The target is tRNA(adenine(34)) deaminase: MDHETYMRRCLELAREAGDRGDSPVGSLIVVAGRVVAEASEELPTGGAVTGHAEILAVQRAVDTLGGPDLSGGTLYTTAEPCFMCSYVIRQARIASVVYGRSTPLIGGITSSHPILIAADLDPWRPAPEVIGGVLEEECLALRKRSSGGR

The starting binder is a nanobody, numbered sequentially along its chain: QVQLQESGGGLVQAGGSLRLSCAASGRTFSRYGMGWFRQAPGKEREFVAAITSRSGFTYDADSVKGRFAISRDNAKNTVYLQMNSLKPEDTAVYYCAAARVSYYYGTRMEPDYWGQGTQVTVSS

Folding the sequences together gives this model.
Amino acid sequence: MDHETYMRRCLELAREAGDRGDSPVGSLIVVAGRVVAEASEELPTGGAVTGHAEILAVQRAVDTLGGPDLSGGTLYTTAEPCFMCSYVIRQARIASVVYGRSTPLIGGITSSHPILIAADLDPWRPAPEVIGGVLEEECLALRKRSSGGR
Amino acid sequence: QVQLQESGGGLVQAGGSLRLSCAASGRTFSRYGMGWFRQAPGKEREFVAAITSRSGFTYDADSVKGRFAISRDNAKNTVYLQMNSLKPEDTAVYYCAAARVSYYYGTRMEPDYWGQGTQVTVSS
């Protein structure tokens, strides 16, 4: 299974979110070659400020695996994780992040506050490996059709 | 800060092989994706190949697929470019590059650090 295959599944999840009126973002987590969690964005219709696809995917992976340590995991997501999601990704010890398109202003990689990759945070939690741009144009196309959000 | 030093360039006949090396010094090598770019006279710098920081996944430009292979040795803080079946069109200055973020389609690699370059000349 390659990065594009997983990202296409994330795009399906993103479309489901968009169809509900939520931000069109989809995420999934792979551990040991298996998808252990999938989620689509639940903001704004879900009502929780933490309803980002990445957060929901992490929570579901923790439930599936029986613990909060996701070492060895790869998070796939259609959008660059924001500051909130970046903190959670590092807290959970996720080893790799693969994303599609950037998230302006609040992205944890490309913004002026790149907390997902900040080396000075490594004593707390090592930064994941980050791969960007996977199916980027398709991910961007979904965002451009949405009414805002990320 | 990371400093990058290329070696292994030179003159080679078409069809021949060269192996470029890039030694990294400074902060932890394993944090960076590594890549090679090249610039021929009168042309823009172009992507050649990249390798991820830890997973070892590689990306190659179409113009070099099947002929060039990037690899890395984290114990030696070194990245390599094995160049086989060289053509006169491969003549260029080759630059080692390091980035905190890898990009899947390689040509978008946004290096944080660059080496000084090493000349490769392929004669016909």

All structures and outcomes here are computed, and none has been measured by experiment.

## Variant 1: positions 54 and 102

The Arg54→Leu swap in CDR2, paired with Ser102→Thr in CDR3, seems to do nothing to predicted binding. Leucine gives up arginine's contacts with the target's Ala127 and Pro128 but keeps the backbone hydrogen bond to Glu129. Threonine still bonds to target Val130 and Gly132, backbone to backbone. Such bonds can survive a change of side chain. The starting design remains the parent sequence.

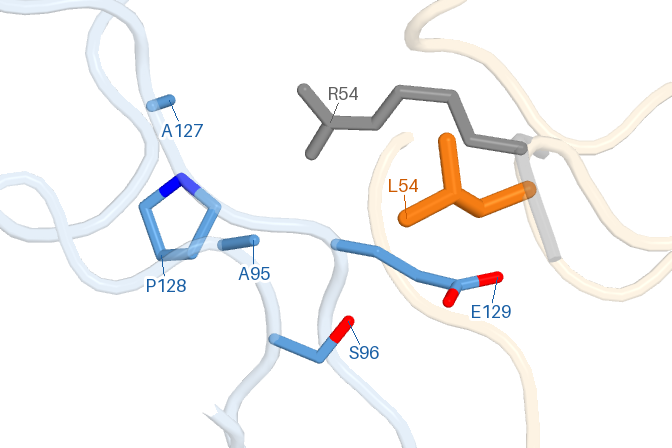
Arg54→Leu near target Ala127, Pro128 and Glu129, with the old side chain gray, the new one orange and the target blue. Throughout, dashed lines are the polar contacts of just the one model drawn; only those that persist from model to model count as bonds in the text.

## Variant 2: positions 27, 54 and 59

The variant with Arg27→Ile in CDR1, and Arg54→Lys and Tyr59→Asn in CDR2, is predicted to bind on par with the parent sequence. Positions 27 and 59 make no lasting contact before or after. Lys54 holds target Glu129 much as leucine does, while neighboring CDR2 residues lose some hydrogen bonds to it. Arginine itself appears dispensable at 54. None of these swaps is kept.

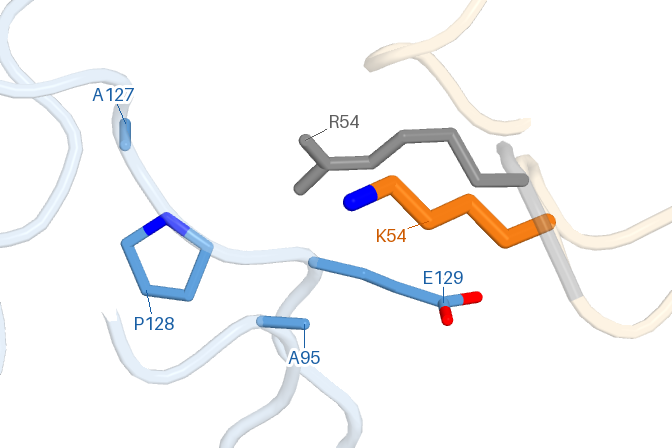
Arg54→Lys beside target Ala127, Pro128 and Glu129.

## Variant 3: positions 54, 55 and 104

For Arg54→Gly and Ser55→Gly in CDR2, with Tyr104→Phe in CDR3, the prediction is that binding suffers. The variant cannot be placed reliably on the target, so its contacts are unknown. Glycines remove Ser55's side-chain bond to target Glu129 and may loosen the loop, while phenylalanine drops a hydroxyl. No single swap can be blamed.

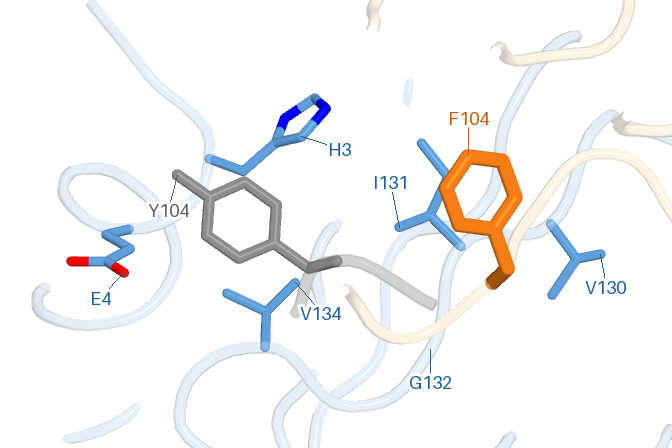
Tyr104→Phe laid onto the parent's pose, near target His3, Glu4 and Val134.

## Variant 4: positions 102, 103 and 108

If the CDR3 swaps Ser102→Ile, Tyr103→Arg and Arg108→Gly are tested together, they are expected to come out ahead of the parent sequence. The salt bridge to the target's helical Glu136 changes hands: Arg103 makes it, replacing a tyrosine that rested on Gly132, and Gly108 has no stable contact.

Ile102 keeps the backbone bonds to target Val130 and Gly132. Its branched side chain favors an extended backbone, which may suit pairing with this target strand. The credit cannot be divided, and all three swaps enter the parent sequence.

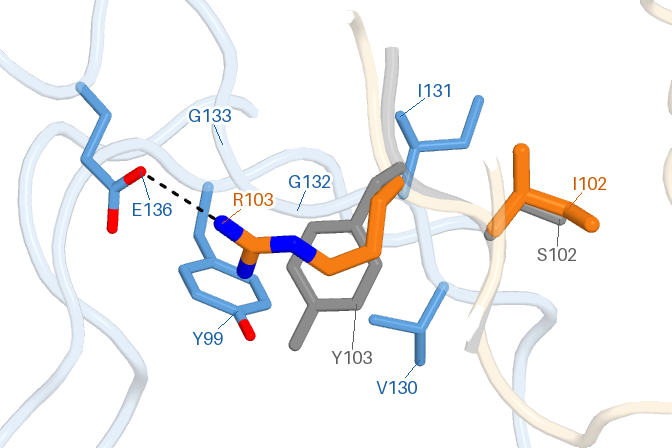
Ser102→Ile and Tyr103→Arg by target Val130, Gly132 and Glu136.

## Variant 5: positions 31 and 104

Changing Arg31→Gln in CDR1 and Tyr104→Glu seems to hurt predicted binding. Arg31 forms a salt bridge with target Asp122, which neutral glutamine only grazes. Glu104 loses tyrosine's packing against target His3, Glu4 and Ile131, and brings a negative charge close to Glu4. Either the lost attraction or the new repulsion could be responsible.

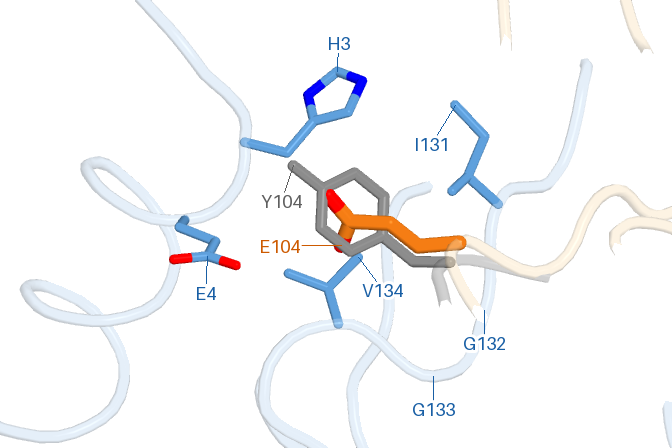
Tyr104→Glu near target His3, Glu4 and Val134.

## Variant 6: position 104

The Tyr104→Leu variant is predicted to show weaker binding than the parent sequence. Leucine keeps the backbone bond to target Gly132 and the contact with Ile131, but no longer reaches His3, Glu4 or Val134. Since this swap stands alone, we can infer that being hydrophobic is not enough here and that fit probably matters.

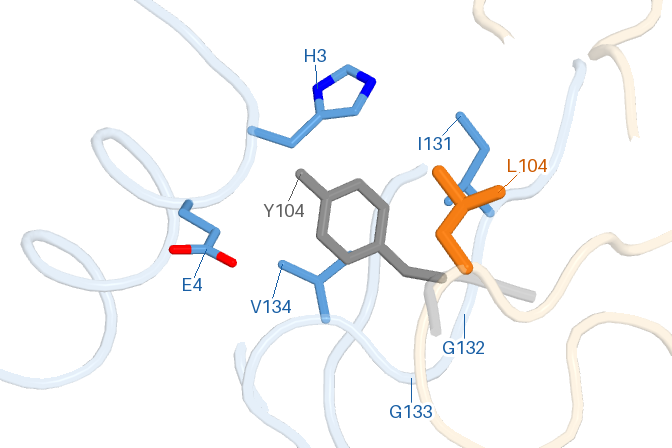
Tyr104→Leu among target His3, Glu4, Ile131 and Val134.

## Variant 7: positions 31, 57 and 104

For Arg31→Tyr, Phe57→Tyr in CDR2 and Tyr104→Trp, the prediction is that they impair binding. Tryptophan preserves the contacts at 104 and adds a hydrogen bond to target Glu4. However, Tyr31 lies against target Asp122 without a salt bridge, and Tyr57 only brushes target His3, where phenylalanine packed. These losses may outweigh the new bond.

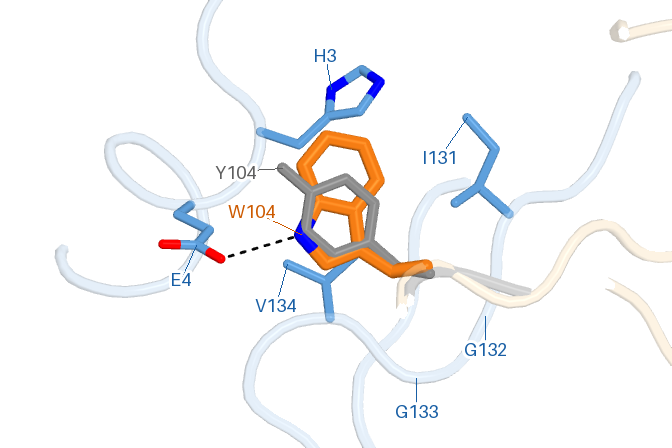
Tyr104→Trp near target His3, Glu4, Ile131 and Val134.

## Variant 8: positions 31, 57 and 104

If Arg31→Lys, Phe57→Tyr and Tyr104→Arg are tested, the variant is expected to fall behind the parent sequence. Positive side chains might seem to suit target Asp122 and Glu4, but no dependable pose emerges, and contacts cannot explain the result. Tyr57 recurs from variant 7, again without being isolated.

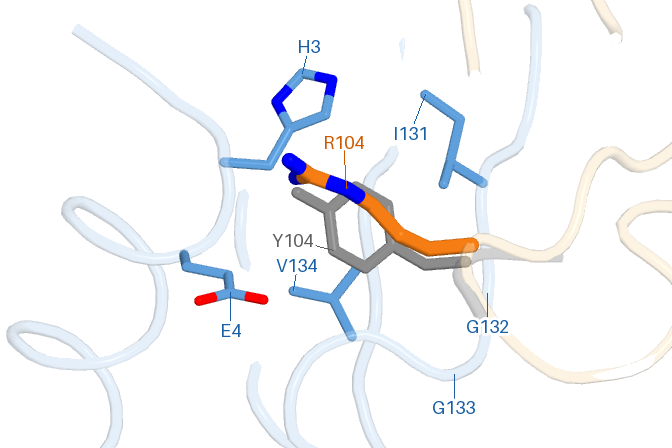
Tyr104→Arg with target His3, Glu4 and Val134.

## Variant 9: positions 55 and 57

Swapping Ser55→Arg and Phe57→Gly seems to weaken modelled binding. In the parent sequence, Ser55 bonds to target Glu129 through both backbone and side chain, and Phe57 leans on target His3. The variant's placement is uncertain. Arginine may be too long for serine's role, and glycine has no side chain to pack.

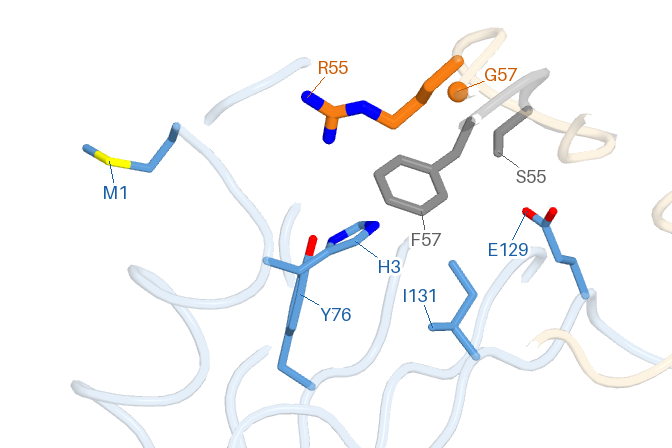
Ser55→Arg and Phe57→Gly near target His3, Glu129 and Ile131.

## Variant 10: position 54

The Arg54→Trp variant is expected to show much stronger binding than the parent sequence. Arginine here touches target Ala95 and bonds through its backbone to Glu129. Tryptophan retains both contacts and also packs against Gly72, Ser96 and Glu129.

This lone swap earns the credit. A broad, rigid ring probably covers this patch of mostly small residues better than arginine, leucine or lysine can. Trp54 joins the parent sequence.

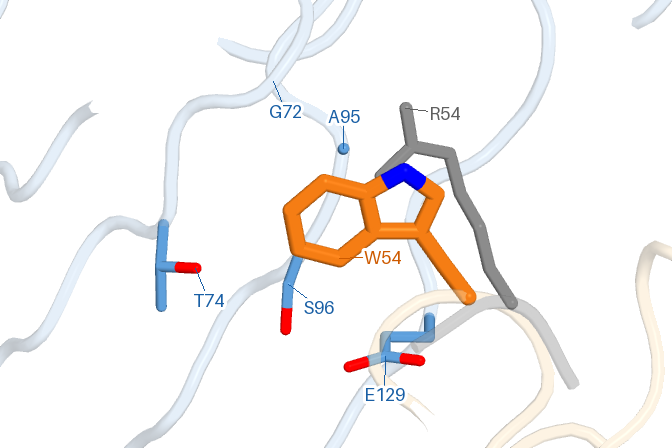
Arg54→Trp against target Gly72, Ala95, Ser96 and Glu129.

## Variant 11: positions 104 and 105

The prediction for Tyr104→Val with Tyr105→Lys, both in CDR3, is that they help binding. Valine leaves target His3 and Glu4, keeps the backbone bond to Gly132 and sits against Gly133 and Val134. Lys105 loses tyrosine's hydrogen bond to target Glu4 and only skims Gly133 and Glu136.

Elsewhere, binder Arg100 gains a salt bridge to Asp122, Val101 meets Ile117, and Arg103 meets Gly132. Compact valine may let the loop settle in a way leucine does not, although Lys105 could also be responsible. Both swaps are carried forward.

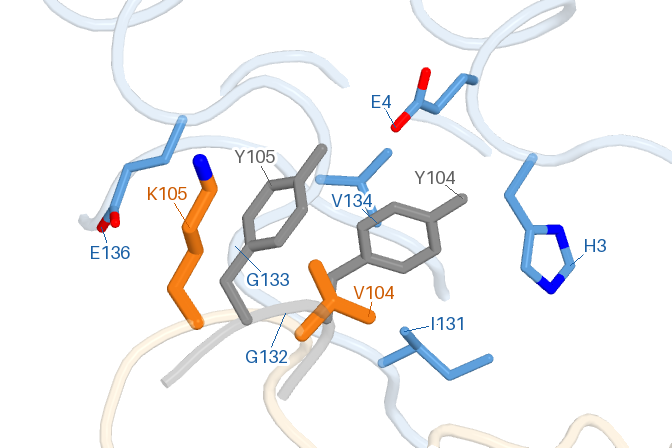
Tyr104→Val and Tyr105→Lys near target Glu4, Gly133, Val134 and Glu136.

## Variant 12: positions 52 and 53

If the CDR2 swaps Thr52→Ile and Ser53→Asn are tested, they are expected to land far behind the parent sequence. Thr52's hydroxyl and Ser53's backbone both bond to target Glu129. Isoleucine has no hydroxyl, and asparagine is bulkier than serine. Disruption around Glu129 is plausible, but there is no trustworthy pose to confirm it.

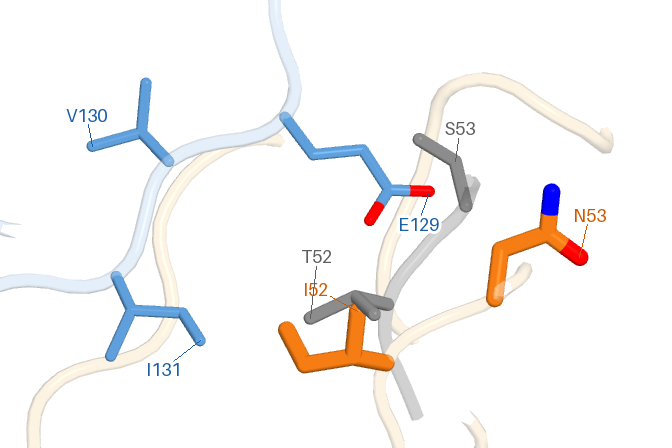
Thr52→Ile and Ser53→Asn beside target Glu129 and Ile131.

## Variant 13: positions 102 and 104

The Ile102→Asn and Val104→Ile changes seem to hurt predicted binding severely. Both parent residues pair with the backbone of the target strand, at Val130 and Gly132. Asparagine is less suited to an extended strand, and isoleucine may crowd valine's place. With no convincing model of the complex, both ideas remain conjecture.

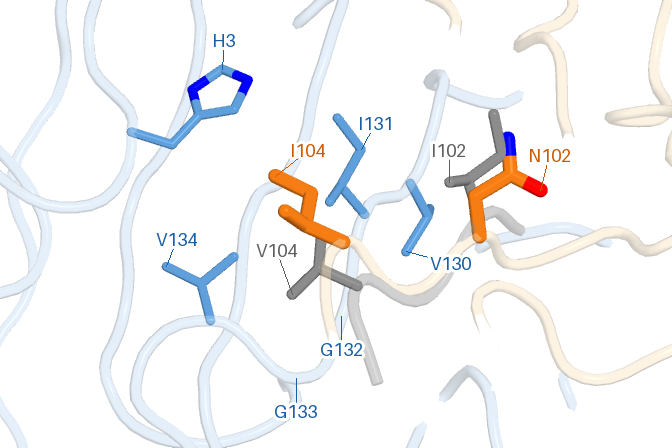
Val104→Ile and Ile102→Asn along target Val130, Gly132 and Val134.

## Variant 14: positions 104 and 105

Val104→Gly with Lys105→Gln is predicted to show far weaker binding than the parent sequence. Gln105 gains hydrogen bonds to target Glu4 and the Leu135 backbone. Gly104 keeps its bond to Gly132 but loses the packing on Gly133 and Val134, and binder Thr52, Phe57 and Val101 also lose packing. The new polar bonds apparently cannot make up for a looser fit.

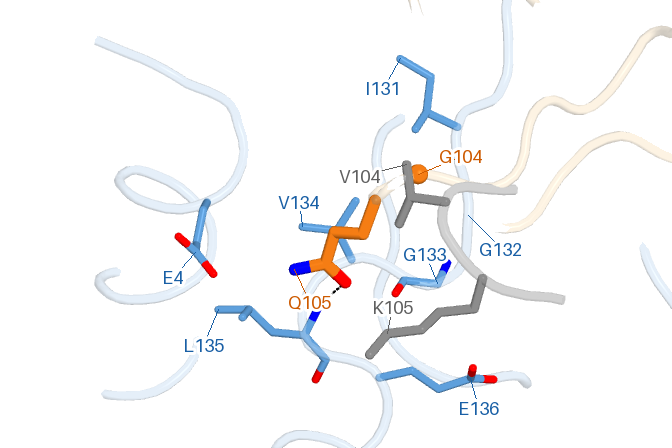
Val104→Gly and Lys105→Gln near target Glu4, Val134 and Leu135.

## Variant 15: position 55

The computed verdict on Ser55→Asn is that it badly damages binding. Serine's hydroxyl and backbone both engage target Glu129, whereas the asparagine variant yields no credible pose. An amide can also donate hydrogen bonds, so the likely problem is size or geometry. This lone swap agrees with the predicted setbacks in the variants carrying glycine or arginine here.

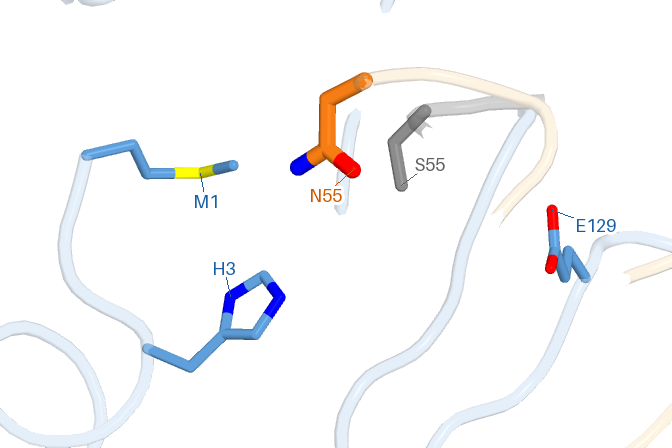
Ser55→Asn near target Met1, His3 and Glu129.

## Variant 16: positions 57 and 100

If Phe57→Ser and the CDR3 swap Arg100→Ala are tested, the pair is expected to trail the parent sequence. Serine loses the ring's packing against target His3 and Ile131. Alanine still touches target Ile117, but loses Ala119 and the salt bridge to Asp122. Binder Arg31 picks up contacts with these three residues, apparently without compensating.

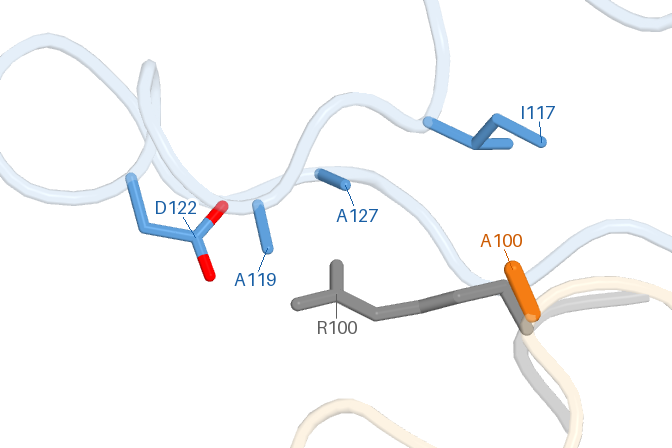
Arg100→Ala beside target Ile117, Ala119 and Asp122.

## The overall result

The best design is variant 11, predicted to bind far better than the start and modelled with a confident interface. It carries Arg54→Trp, Ser102→Ile, Tyr103→Arg, Tyr104→Val, Tyr105→Lys and Arg108→Gly.

Its sequence is: QVQLQESGGGLVQAGGSLRLSCAASGRTFSRYGMGWFRQAPGKEREFVAAITSWSGFTYDADSVKGRFAISRDNAKNTVYLQMNSLKPEDTAVYYCAAARVIRVKGTGMEPDYWGQGTQVTVSS

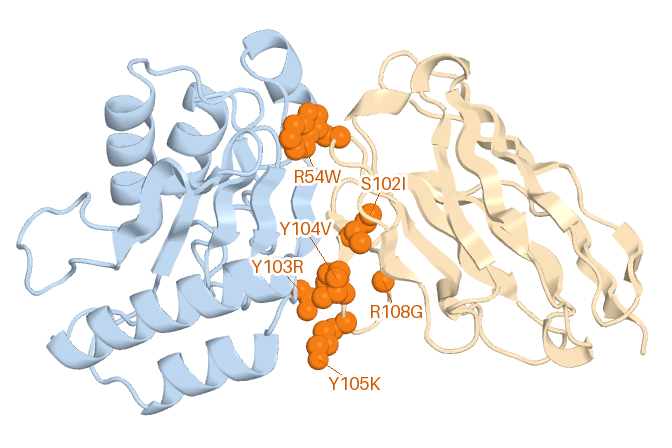
The whole final complex, with the target pale blue, the binder pale orange and the side chains that differ from the start as orange spheres.

## What this target wants

The predictions favor a binder that grips the target strand from Glu129 to Gly132. In CDR2, they favor small hydroxyl-bearing residues at 52, 53 and 55 around Glu129, a broad tryptophan at 54 over Gly72, Ala95 and Ser96, and phenylalanine at 57 against His3 and Ile131. Lone swaps support Trp54 and Ser55 most directly.

In CDR3, they favor backbone pairing through 102 and 104, with branched hydrophobic side chains: Val101, Ile102 and, alongside Lys105, Val104. Arginines at 100 and 103 meet the target's Asp122 and Glu136.

The predictions discourage enlarging Ser55, leucine at 104 and, on evidence from combined swaps, negative charge near target Glu4 or stripping side chains from 57, 100 or 104. Extra hydrogen bonds appear to be a poor trade when packing or a salt bridge is lost.